Substitutions in a helical minibinder against a GspE N-terminal domain-containing protein

The surface covered by the binder has two parts: a helical patch that mixes hydrophobic side chains with charged and polar ones, and a region of strands and loops bearing aliphatic and aromatic groups. It belongs to a type II secretion system protein GspE N-terminal domain-containing protein from a Planctomycetota bacterium. All structures and binding effects described here are computed, and none has been measured.

Target sequence: MSEREFFGSVVVRKGYATSEEVMECLKVQRRARQLLNKKLPLGEIMVFQGILTSEQLREILEEMGVDEGEEGGRDSRWEDMILFGDMVLERGVVSSQQLLECIDEQWRRGGGGFLGDILKERGYLTEEQYREVLDLYEKSGTLTVVAFKDELRFRTDAVEEMQQEVEISSGVQFYSFPEKLRMGRYTITWYVRREGSFWGPFSAPFTLKGDTCIAPVVDGQGRGWVLYFGGERR

Starting binder, 82 residues: MTNLQLRSKLYLLILIVKNAMKQTEDPELKAQLKEIGQQFRDLRGEAYANRHNPDFDVKPTAEATADVGDKLAQVLIKVQAE

A model of the two together, with the target as the first chain:
């Protein structure tokens, strides 16, 4: 009657990874699907990242009685749940261990129940925080902004009542808005730090439809572009 | 930023390059993407080899990753303009 333990929980229990490392691999899984429509099994990610050996993965899957590739990720709600989990970790509301416990329980329910409900039942979220999670599901789209190198400042009218520009430090960065957003046609406006000062503004339209991943970039001639990832374009 | 977080970014960048290779027929762009992919794989290999080394400083590798990322962005502009 009870569901089998979540693969990530087994990995932590056996001492092969911390809860933080499991959450990082779940983030990779979500981003690969979001950016590239690519479905990566969690165990494959952990082996590629050197958290598990192939032998350890096989032993765990055999012990759990699951086929290769079934060890994590069930649907798009799973991905939204992992994004929400990252948000609450960053705010210091829950520990990685508390979050993994609740992910494990959601898994054992066969994907039933919302992570926010489970976190509230365990006392890890307040009623107010729980209601914020529910409000995220009124809208249908998501937005991730990818930066490759330059320090970036941007704003977009896709986010209602955006009071301040988002600032992204230099380096390769993936910034996801935690709330779901209304589908539509919007503008992104950005600056890049070049030669010690911000260059811009640059501005371009983009379409938000489903899970939308874009990169605002500047070419060698100083022109701004919006690059798209995933299946939907322009 | 942790070593694992750096390797996570490199993993995703490698996948982005592989996907971009499928999006263009231009042999010059394919060649540039192949070189960029190899650079990301070499950087990931460095971080991976040192994943258990507490003295390994990830910052130079992360900076190199961003430099290659900038090259990737310039190539992707051309791929998506086709």
């Amino acid at each position: 009657m009870s569901e089998r333990e979540f693969f990530g929980s087994v990995v932590v229990r056996k001492g092969y990874a911390t809860s933080e490392e499991v959450m990082e691999c779940l983030k990779v899984q979500r981003r690969a699907r979001q950016l590239l429509n690519k479905k990566l099994p969690l165990g494959e990610i952990m082996v590629f990242q050197g958290i598990l050996t192939s032998e350890q993965l096989r032993e765990i899957l055999e012990e759990m009685g699951v086929d290769e590739g079934e060890e994590g990720g069930r649907d798009s709600r799973w991905e939204d749940m992992i994004l929400f989990g990252d948000m609450v970790l960053e705010r210091g509301v829950v520990s990685s261990q508390q979050l993994l416990e609740c992910i494990d329980e959601q898994w054992r329910r066969g994907g039933g129940g919302f992570l926010g409900d489970i976190l509230k039942e365990r006392g890890y979220l307040t009623e107010e925080q729980y209601r914020e999670v529910l409000d995220l599901y009124e809208k249908s789209g998501t937005l991730t902004v990818v930066a490759f190198k330059d320090e970036l400042r941007f704003r977009t009218d896709a986010v209602e009542e955006m009071q301040q520009e988002v600032e992204i430090s230099s380096g390769v960065q993936f910034y996801s808005f935690p709330e779901k957003l209304r589908m539509g046609r919007y503008t992104i406006t950005w600056y890049v730090r070049r030669e010690g000062s911000f260059w811009g503004p640059f501005s371009a339209p983009f379409t938000l439809k489903g899970d939308t991943c874009i990169a605002p970039v500047v070419d060698g001639q100083g022109r701004g572009w919006v690059l798209y990832f995933g299946g939907e374009r322009r | 930023m942790t070593n694992l977080q750096l390797r996570s970014k490199l993993y995703l960048l490698i996948l982005i390059v592989k996907n971009a290779m499928k999006q263009t027929e231009d042999p010059e762009l394919k060649a540039q993407l192949k070189e960029i992919g190899q650079q990301f794989r070499d950087l990931r290999g460095e971080a991976y080899a040192n994943r258990h080394n507490p003295d390994f400083d990830v910052k130079p590798t992360a900076e190199a990753t961003a430099d290659v990322g900038d090259k990737l962005a310039q190539v992707l502009i051309k791929v998506q303009a086709e």

The binder's first and second helices meet the helical patch, while its third lies against the strands and loops. Each variant carries one binder mutation and is compared with the working design, the best sequence up to that point, which is initially the starting binder.

Gln74→His, in the third helix, is predicted to be neutral. The glutamine hydrogen-bonds to the backbone of target Val218 and Gly220 and rests against Asp219, whereas histidine keeps only the Asp219 contact. This suggests that those hydrogen bonds add little net stability, as is common for polar groups that could equally bond to water. Gln74 is retained.

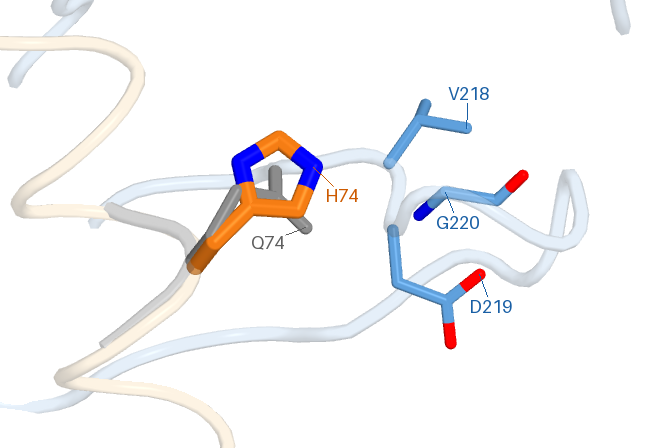
Gln74→His beside target Val218, Asp219 and Gly220, with the old side chain in gray, the new one in orange and target residues in blue. Only one of the repeated predictions is pictured each time, with dashes for its possible hydrogen bonds; some don't hold up in repeat predictions, and the text doesn't count them.

Ala66→Pro, earlier in the same helix, is expected neither to help nor to hurt. Proline lies against target Lys149 and Gly171 just as alanine does. Binder Arg51 and Thr65 pick up contacts with target Gly50 and Val172, respectively, without evident benefit. The site appears to accept either compact side chain, and the working design is unchanged.

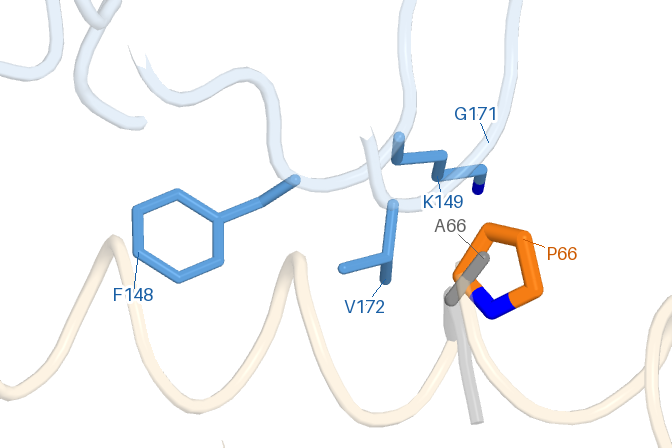
Ala66→Pro with target Phe148, Lys149, Gly171 and Val172.

In the first helix, Leu12→Arg is predicted to be harmless but no improvement. Leucine touches target Arg31, Ala32 and Phe174. Arginine exchanges Ala32 for Leu35 and brings its positive charge close to that of Arg31, while nearby binder residues gain some contacts and lose others. Its long, flexible chain may supply enough nonpolar surface to replace leucine while letting the charged tip limit the repulsion. Leu12 stays.

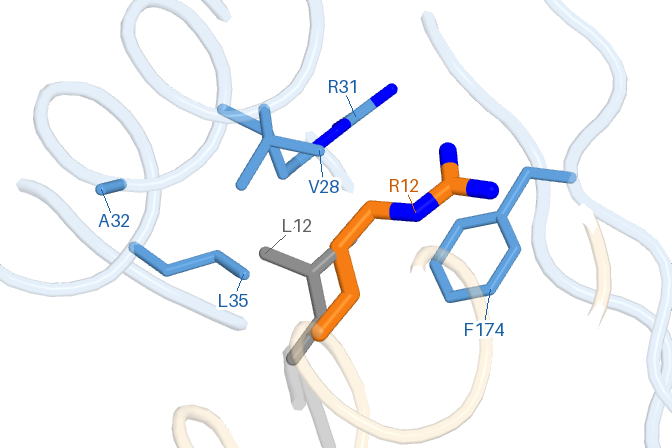
Leu12→Arg among target Val28, Arg31, Ala32, Leu35 and Phe174.

Ile77→Tyr, in the third helix, is predicted to be beneficial. Isoleucine sits against target Val217, Asp219 and Trp225, and tyrosine instead meets Trp225 and Leu227. A broad aromatic ring plausibly suits this hydrophobic strand surface better than a short branched chain. The advantage holds even though binder Leu12 and Leu72 lose contact with target Phe174 and Phe148, respectively, and binder Gln74 loses its hydrogen bond to Val218. Tyr77 enters the working design.

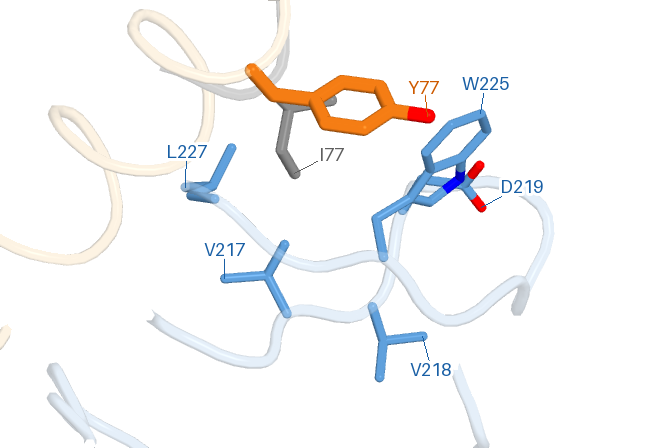
Ile77→Tyr with target Val217, Asp219, Trp225 and Leu227.

Arg7→Ser, in the first helix, is strongly disfavored by the calculation. Arginine donates a hydrogen bond to the backbone of target Gln49, a residue that serine hardly reaches. Binder Leu4 and Leu15 also come away from target Ile51 and Lys38, respectively. The long side chain may therefore help to seat the whole helix, so that this backbone hydrogen bond matters more than those of binder Gln74. Arg7 is kept.

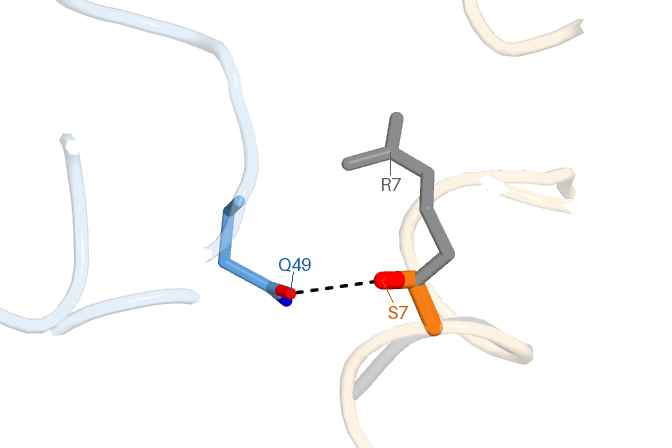
Arg7→Ser next to target Gln49.

One turn earlier, Leu4→Asn is expected to hurt considerably. Leucine nestles among target Glu21, Glu24, Gln49 and Ile51, and asparagine retains only Glu24. Although the site is largely lined by polar residues, their methylene groups and Ile51 offer a nonpolar surface, which a shorter, polar amide probably covers poorly. The working design keeps Leu4.

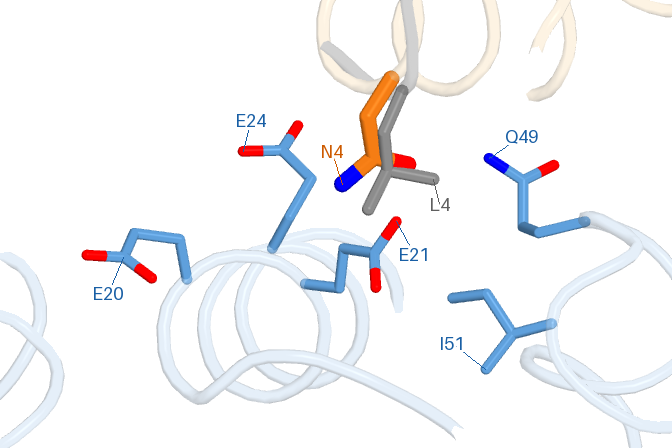
Leu4→Asn with target Glu21, Glu24, Gln49 and Ile51.

Leu12→Phe is predicted to be markedly deleterious. In the working design, leucine contacts target Arg31 and Ala32. Phenylalanine contacts Arg31, Leu35 and Phe174, while binder Tyr11 loses target Leu40 and binder Ala66 loses target Lys149. The tolerated arginine reaches the same partners as phenylalanine, so these contacts alone do not explain the penalty. One possibility is that a rigid ring displaces the helix where a flexible chain can adapt. The mutation is not adopted.

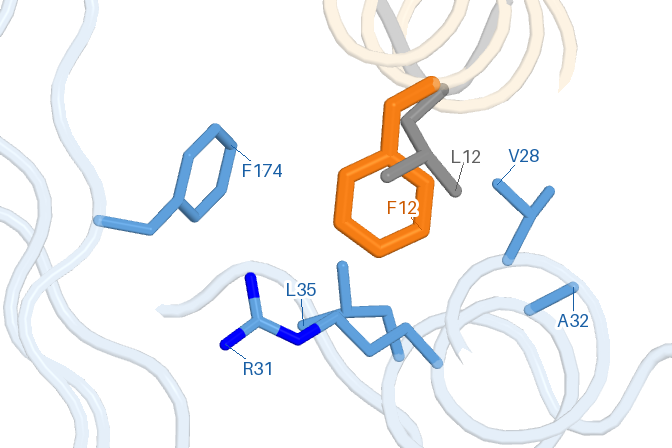
Leu12→Phe among target Val28, Arg31, Ala32, Leu35 and Phe174.

Arg51→Val, in the loop after the second helix, is predicted to be very harmful. Arginine only grazes target Gln49 and Gly50, and valine makes no consistent contact. The binder nevertheless shifts on the target, and its Tyr11 parts from target Leu40. So slight a direct contact hardly accounts for the loss, which may instead reflect a β-branched residue altering the loop conformation. Arg51 remains.

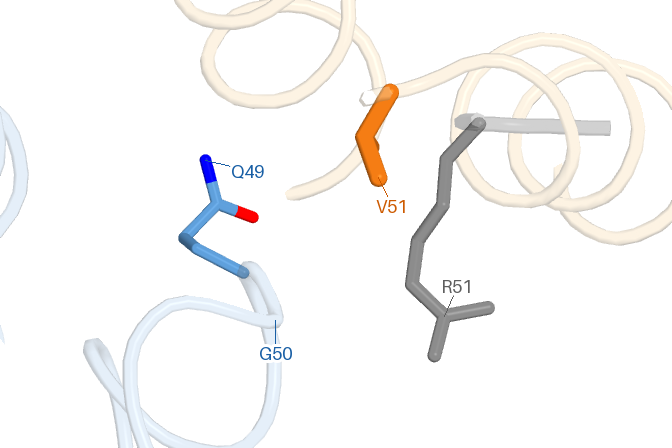
Arg51→Val near target Gln49 and Gly50.

Near the end of the third helix, Gln80→Tyr is favored by the calculation. Glutamine hydrogen-bonds to the backbone of target Tyr228 and touches Arg234, whereas tyrosine lies against Leu227. Binder Tyr77 moves from Leu227 to Val217, and binder Ala66 and Asp67 lose their contact and salt bridge with target Lys149. Covering the hydrophobic strands with a further ring appears to be worth more than the polar interactions given up. Tyr80 is carried forward together with Tyr77.

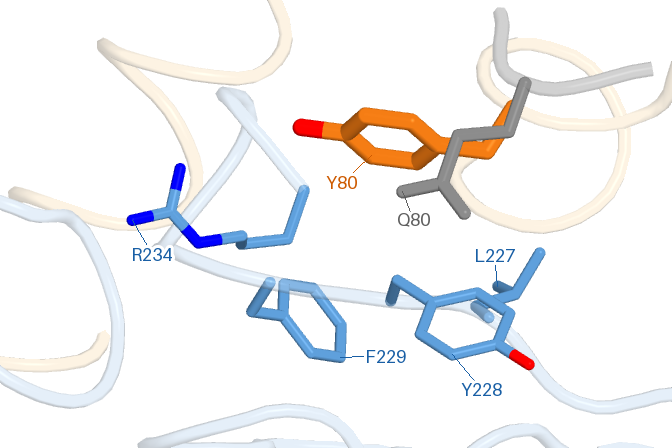
Gln80→Tyr with target Leu227, Tyr228, Phe229 and Arg234.

Tyr77→Ile, which restores the starting residue beside the new Tyr80, is expected to hurt substantially. Tyrosine here contacts target Val217, and isoleucine contacts Val217, Asp219 and Trp225. Touching more residues thus does not ensure better predicted binding, and the contacts leave the size of the loss unexplained. Tyrosine is preferred at position 77 with either residue at position 80, perhaps because of its shape or its effect on the placement of the helix, and it is retained.

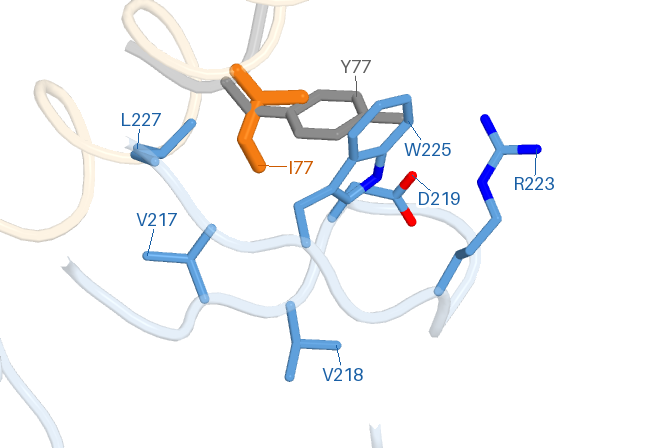
Tyr77→Ile with target Val217, Asp219, Trp225 and Leu227.

For Arg44→Tyr, in the second helix, the predicted effect is neutral. Both side chains lie against target Phe48 and form hydrogen bonds with its backbone and with Gln49. Binder Tyr11 and Tyr77 lose their contacts with target Gln49 and Val217, respectively, at no apparent cost. Reach and hydrogen bonding seem to matter more at this position than positive charge. Arg44 is left in place.

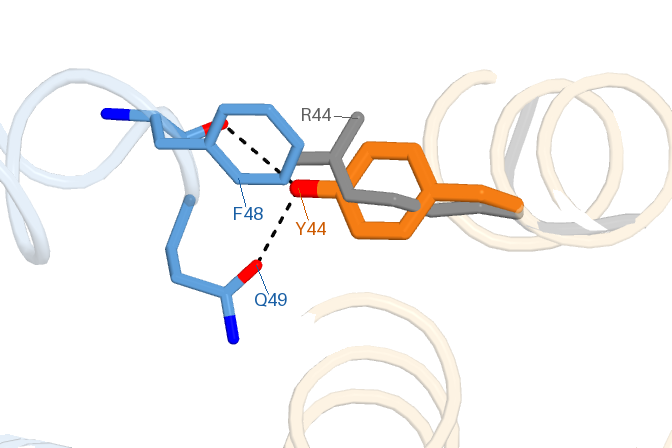
Arg44→Tyr with target Phe48 and Gln49, the old binder being laid onto the new pose.

The calculation neither favors nor disfavors Val58→Ile, early in the third helix. Neither residue makes a lasting contact with the target, and an added methyl group away from the interface is a conservative change. Binder Tyr80 loses its contact with target Leu227 in this model, without a clear effect on the outcome. The working design keeps Val58.

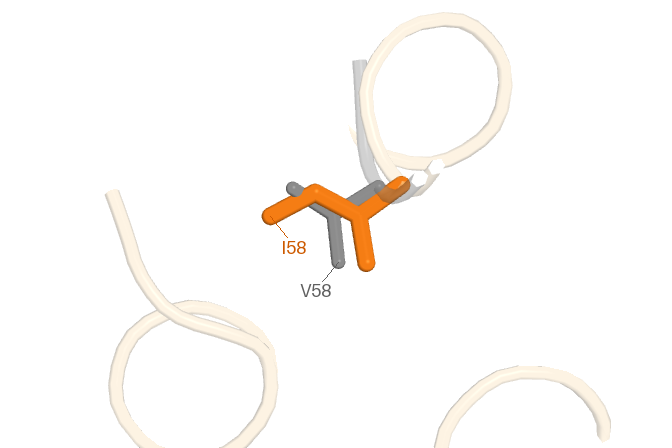
Val58→Ile, with the old binder laid onto the new pose and no target residue close enough to be drawn.

Leu4→Val is predicted to be highly deleterious. Leucine bridges target Glu21, Glu24, Gln49 and Ile51, but the variant cannot be placed reliably on the target, so no contacts can be assigned to valine. Taken with the asparagine result, this suggests that hydrophobicity is not sufficient and that the site also needs the reach of leucine. The lower helix propensity of both replacements may contribute. Leu4 is again kept.

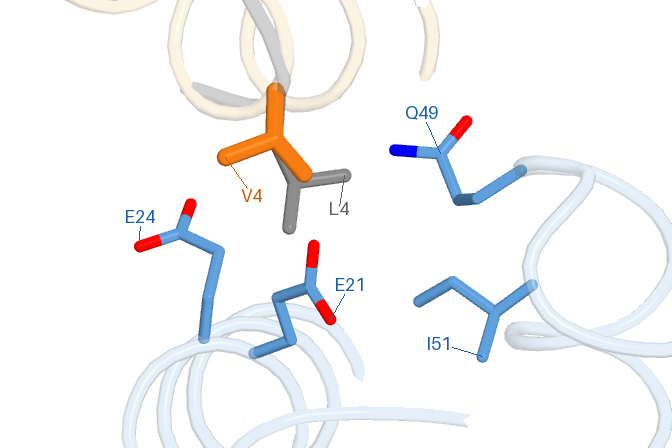
Leu4→Val with target Glu21, Glu24, Gln49 and Ile51, the variant being laid onto the earlier design's pose.

Ile16→Ala, further along the first helix, leaves predicted binding about the same. Isoleucine rests on target Leu36, which alanine only brushes. Binder Asn19 gains a hydrogen bond to the Leu36 backbone, binder Lys22 approaches the like charge of target Lys38, and binder Tyr77 loses target Val217. The bulk of isoleucine seems to contribute little, or its loss is offset by the new hydrogen bond. The mutation is not carried forward.

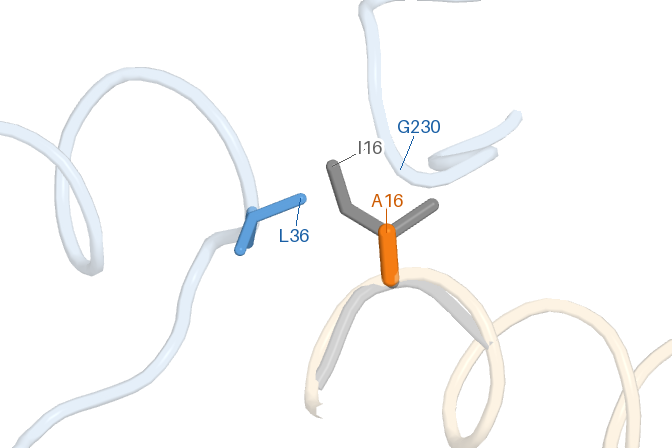
Ile16→Ala near target Leu36 and Gly230, with the old binder laid onto the new pose.

At the adjacent position, Leu15→Val is strongly disfavored by the calculation. Leucine makes only marginal contact with target Leu36, Lys38 and Leu40, yet the valine variant yields no dependable bound arrangement. Such light contacts do not explain the result. Valine is shorter and less suited to a helix, and may disturb the structure that presents the neighboring interface residues. Leu15 stays.

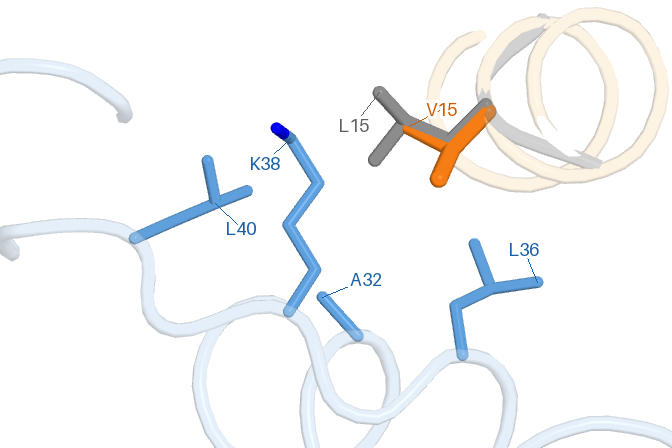
Leu15→Val with target Ala32, Leu36, Lys38 and Leu40, the variant being laid onto the earlier design's pose.

Ile16→Glu is predicted to be helpful. Glutamate preserves the contact that isoleucine makes with target Leu36 and adds a hydrogen bond to the backbone of target Gly230. Its methylene groups can lie against the leucine while its carboxylate reaches the loop, linking the two parts of the binding surface. Because alanine is neutral here, the gain probably comes from this polar interaction rather than from removing isoleucine. Glu16 joins the working design.

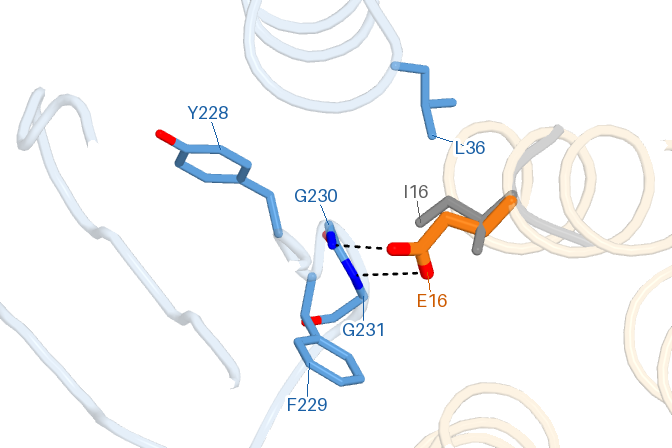
Ile16→Glu with target Leu36, Phe229, Gly230 and Gly231.

Gln5→Pro, near the start of the first helix, is expected to hurt. Glutamine is barely in contact with target Glu24, and proline sits more closely against it, but binder Leu76 loses its contact with target Phe229. Proline lacks a backbone amide hydrogen and may distort the helix beside the sensitive Leu4, outweighing any local gain. Gln5 is retained.

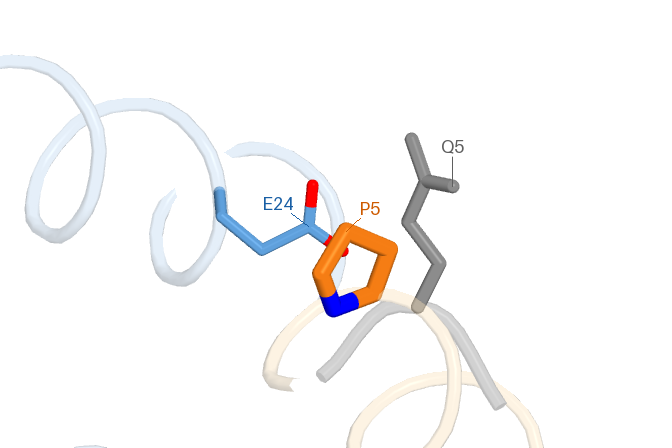
Gln5→Pro next to target Glu24.

The best design overall combines Ile77→Tyr, Gln80→Tyr and Ile16→Glu. It is predicted to bind far better than the starting binder, and its interface is modelled with confidence.

Final binder sequence: MTNLQLRSKLYLLILEVKNAMKQTEDPELKAQLKEIGQQFRDLRGEAYANRHNPDFDVKPTAEATADVGDKLAQVLYKVYAE

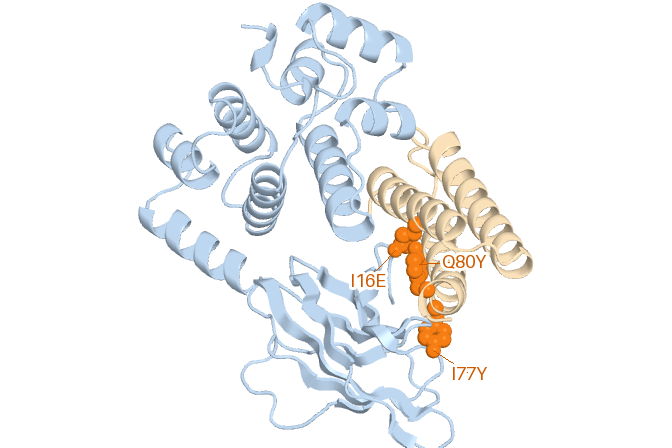
The whole final complex, with the target in pale blue, the binder in pale orange and the side chains that differ from the start as orange spheres.

On the target's helical patch, the predictions favor a leucine at binder position 4, fitted among target Glu21, Glu24, Gln49 and Ile51, and an arginine at position 7 that reaches the Gln49 backbone. Position 44 accepts arginine or tyrosine, both able to hydrogen-bond to target Phe48 and Gln49, and position 12 accepts leucine or arginine. Binder Ser8, Tyr11 and Tyr48 also contact this patch, but their importance is untested. At position 16, glutamate is favored, apparently because it spans target Leu36 and the Gly230 backbone.

On the strands and loops, the predictions favor tyrosines at binder positions 77 and 80. In the final model, Tyr77 meets target Phe148 and Tyr80 covers Trp225 and Leu227, although their partners vary between models. The hydrogen bonds of binder Gln74 and Gln80 appear dispensable. The calculations argue against shorter side chains at positions 4, 7 and 15, phenylalanine at 12, proline at 5, valine at 51 and a return to isoleucine at 77. Binder Leu15 and Arg51 are best preserved even though their direct contact with the target is modest.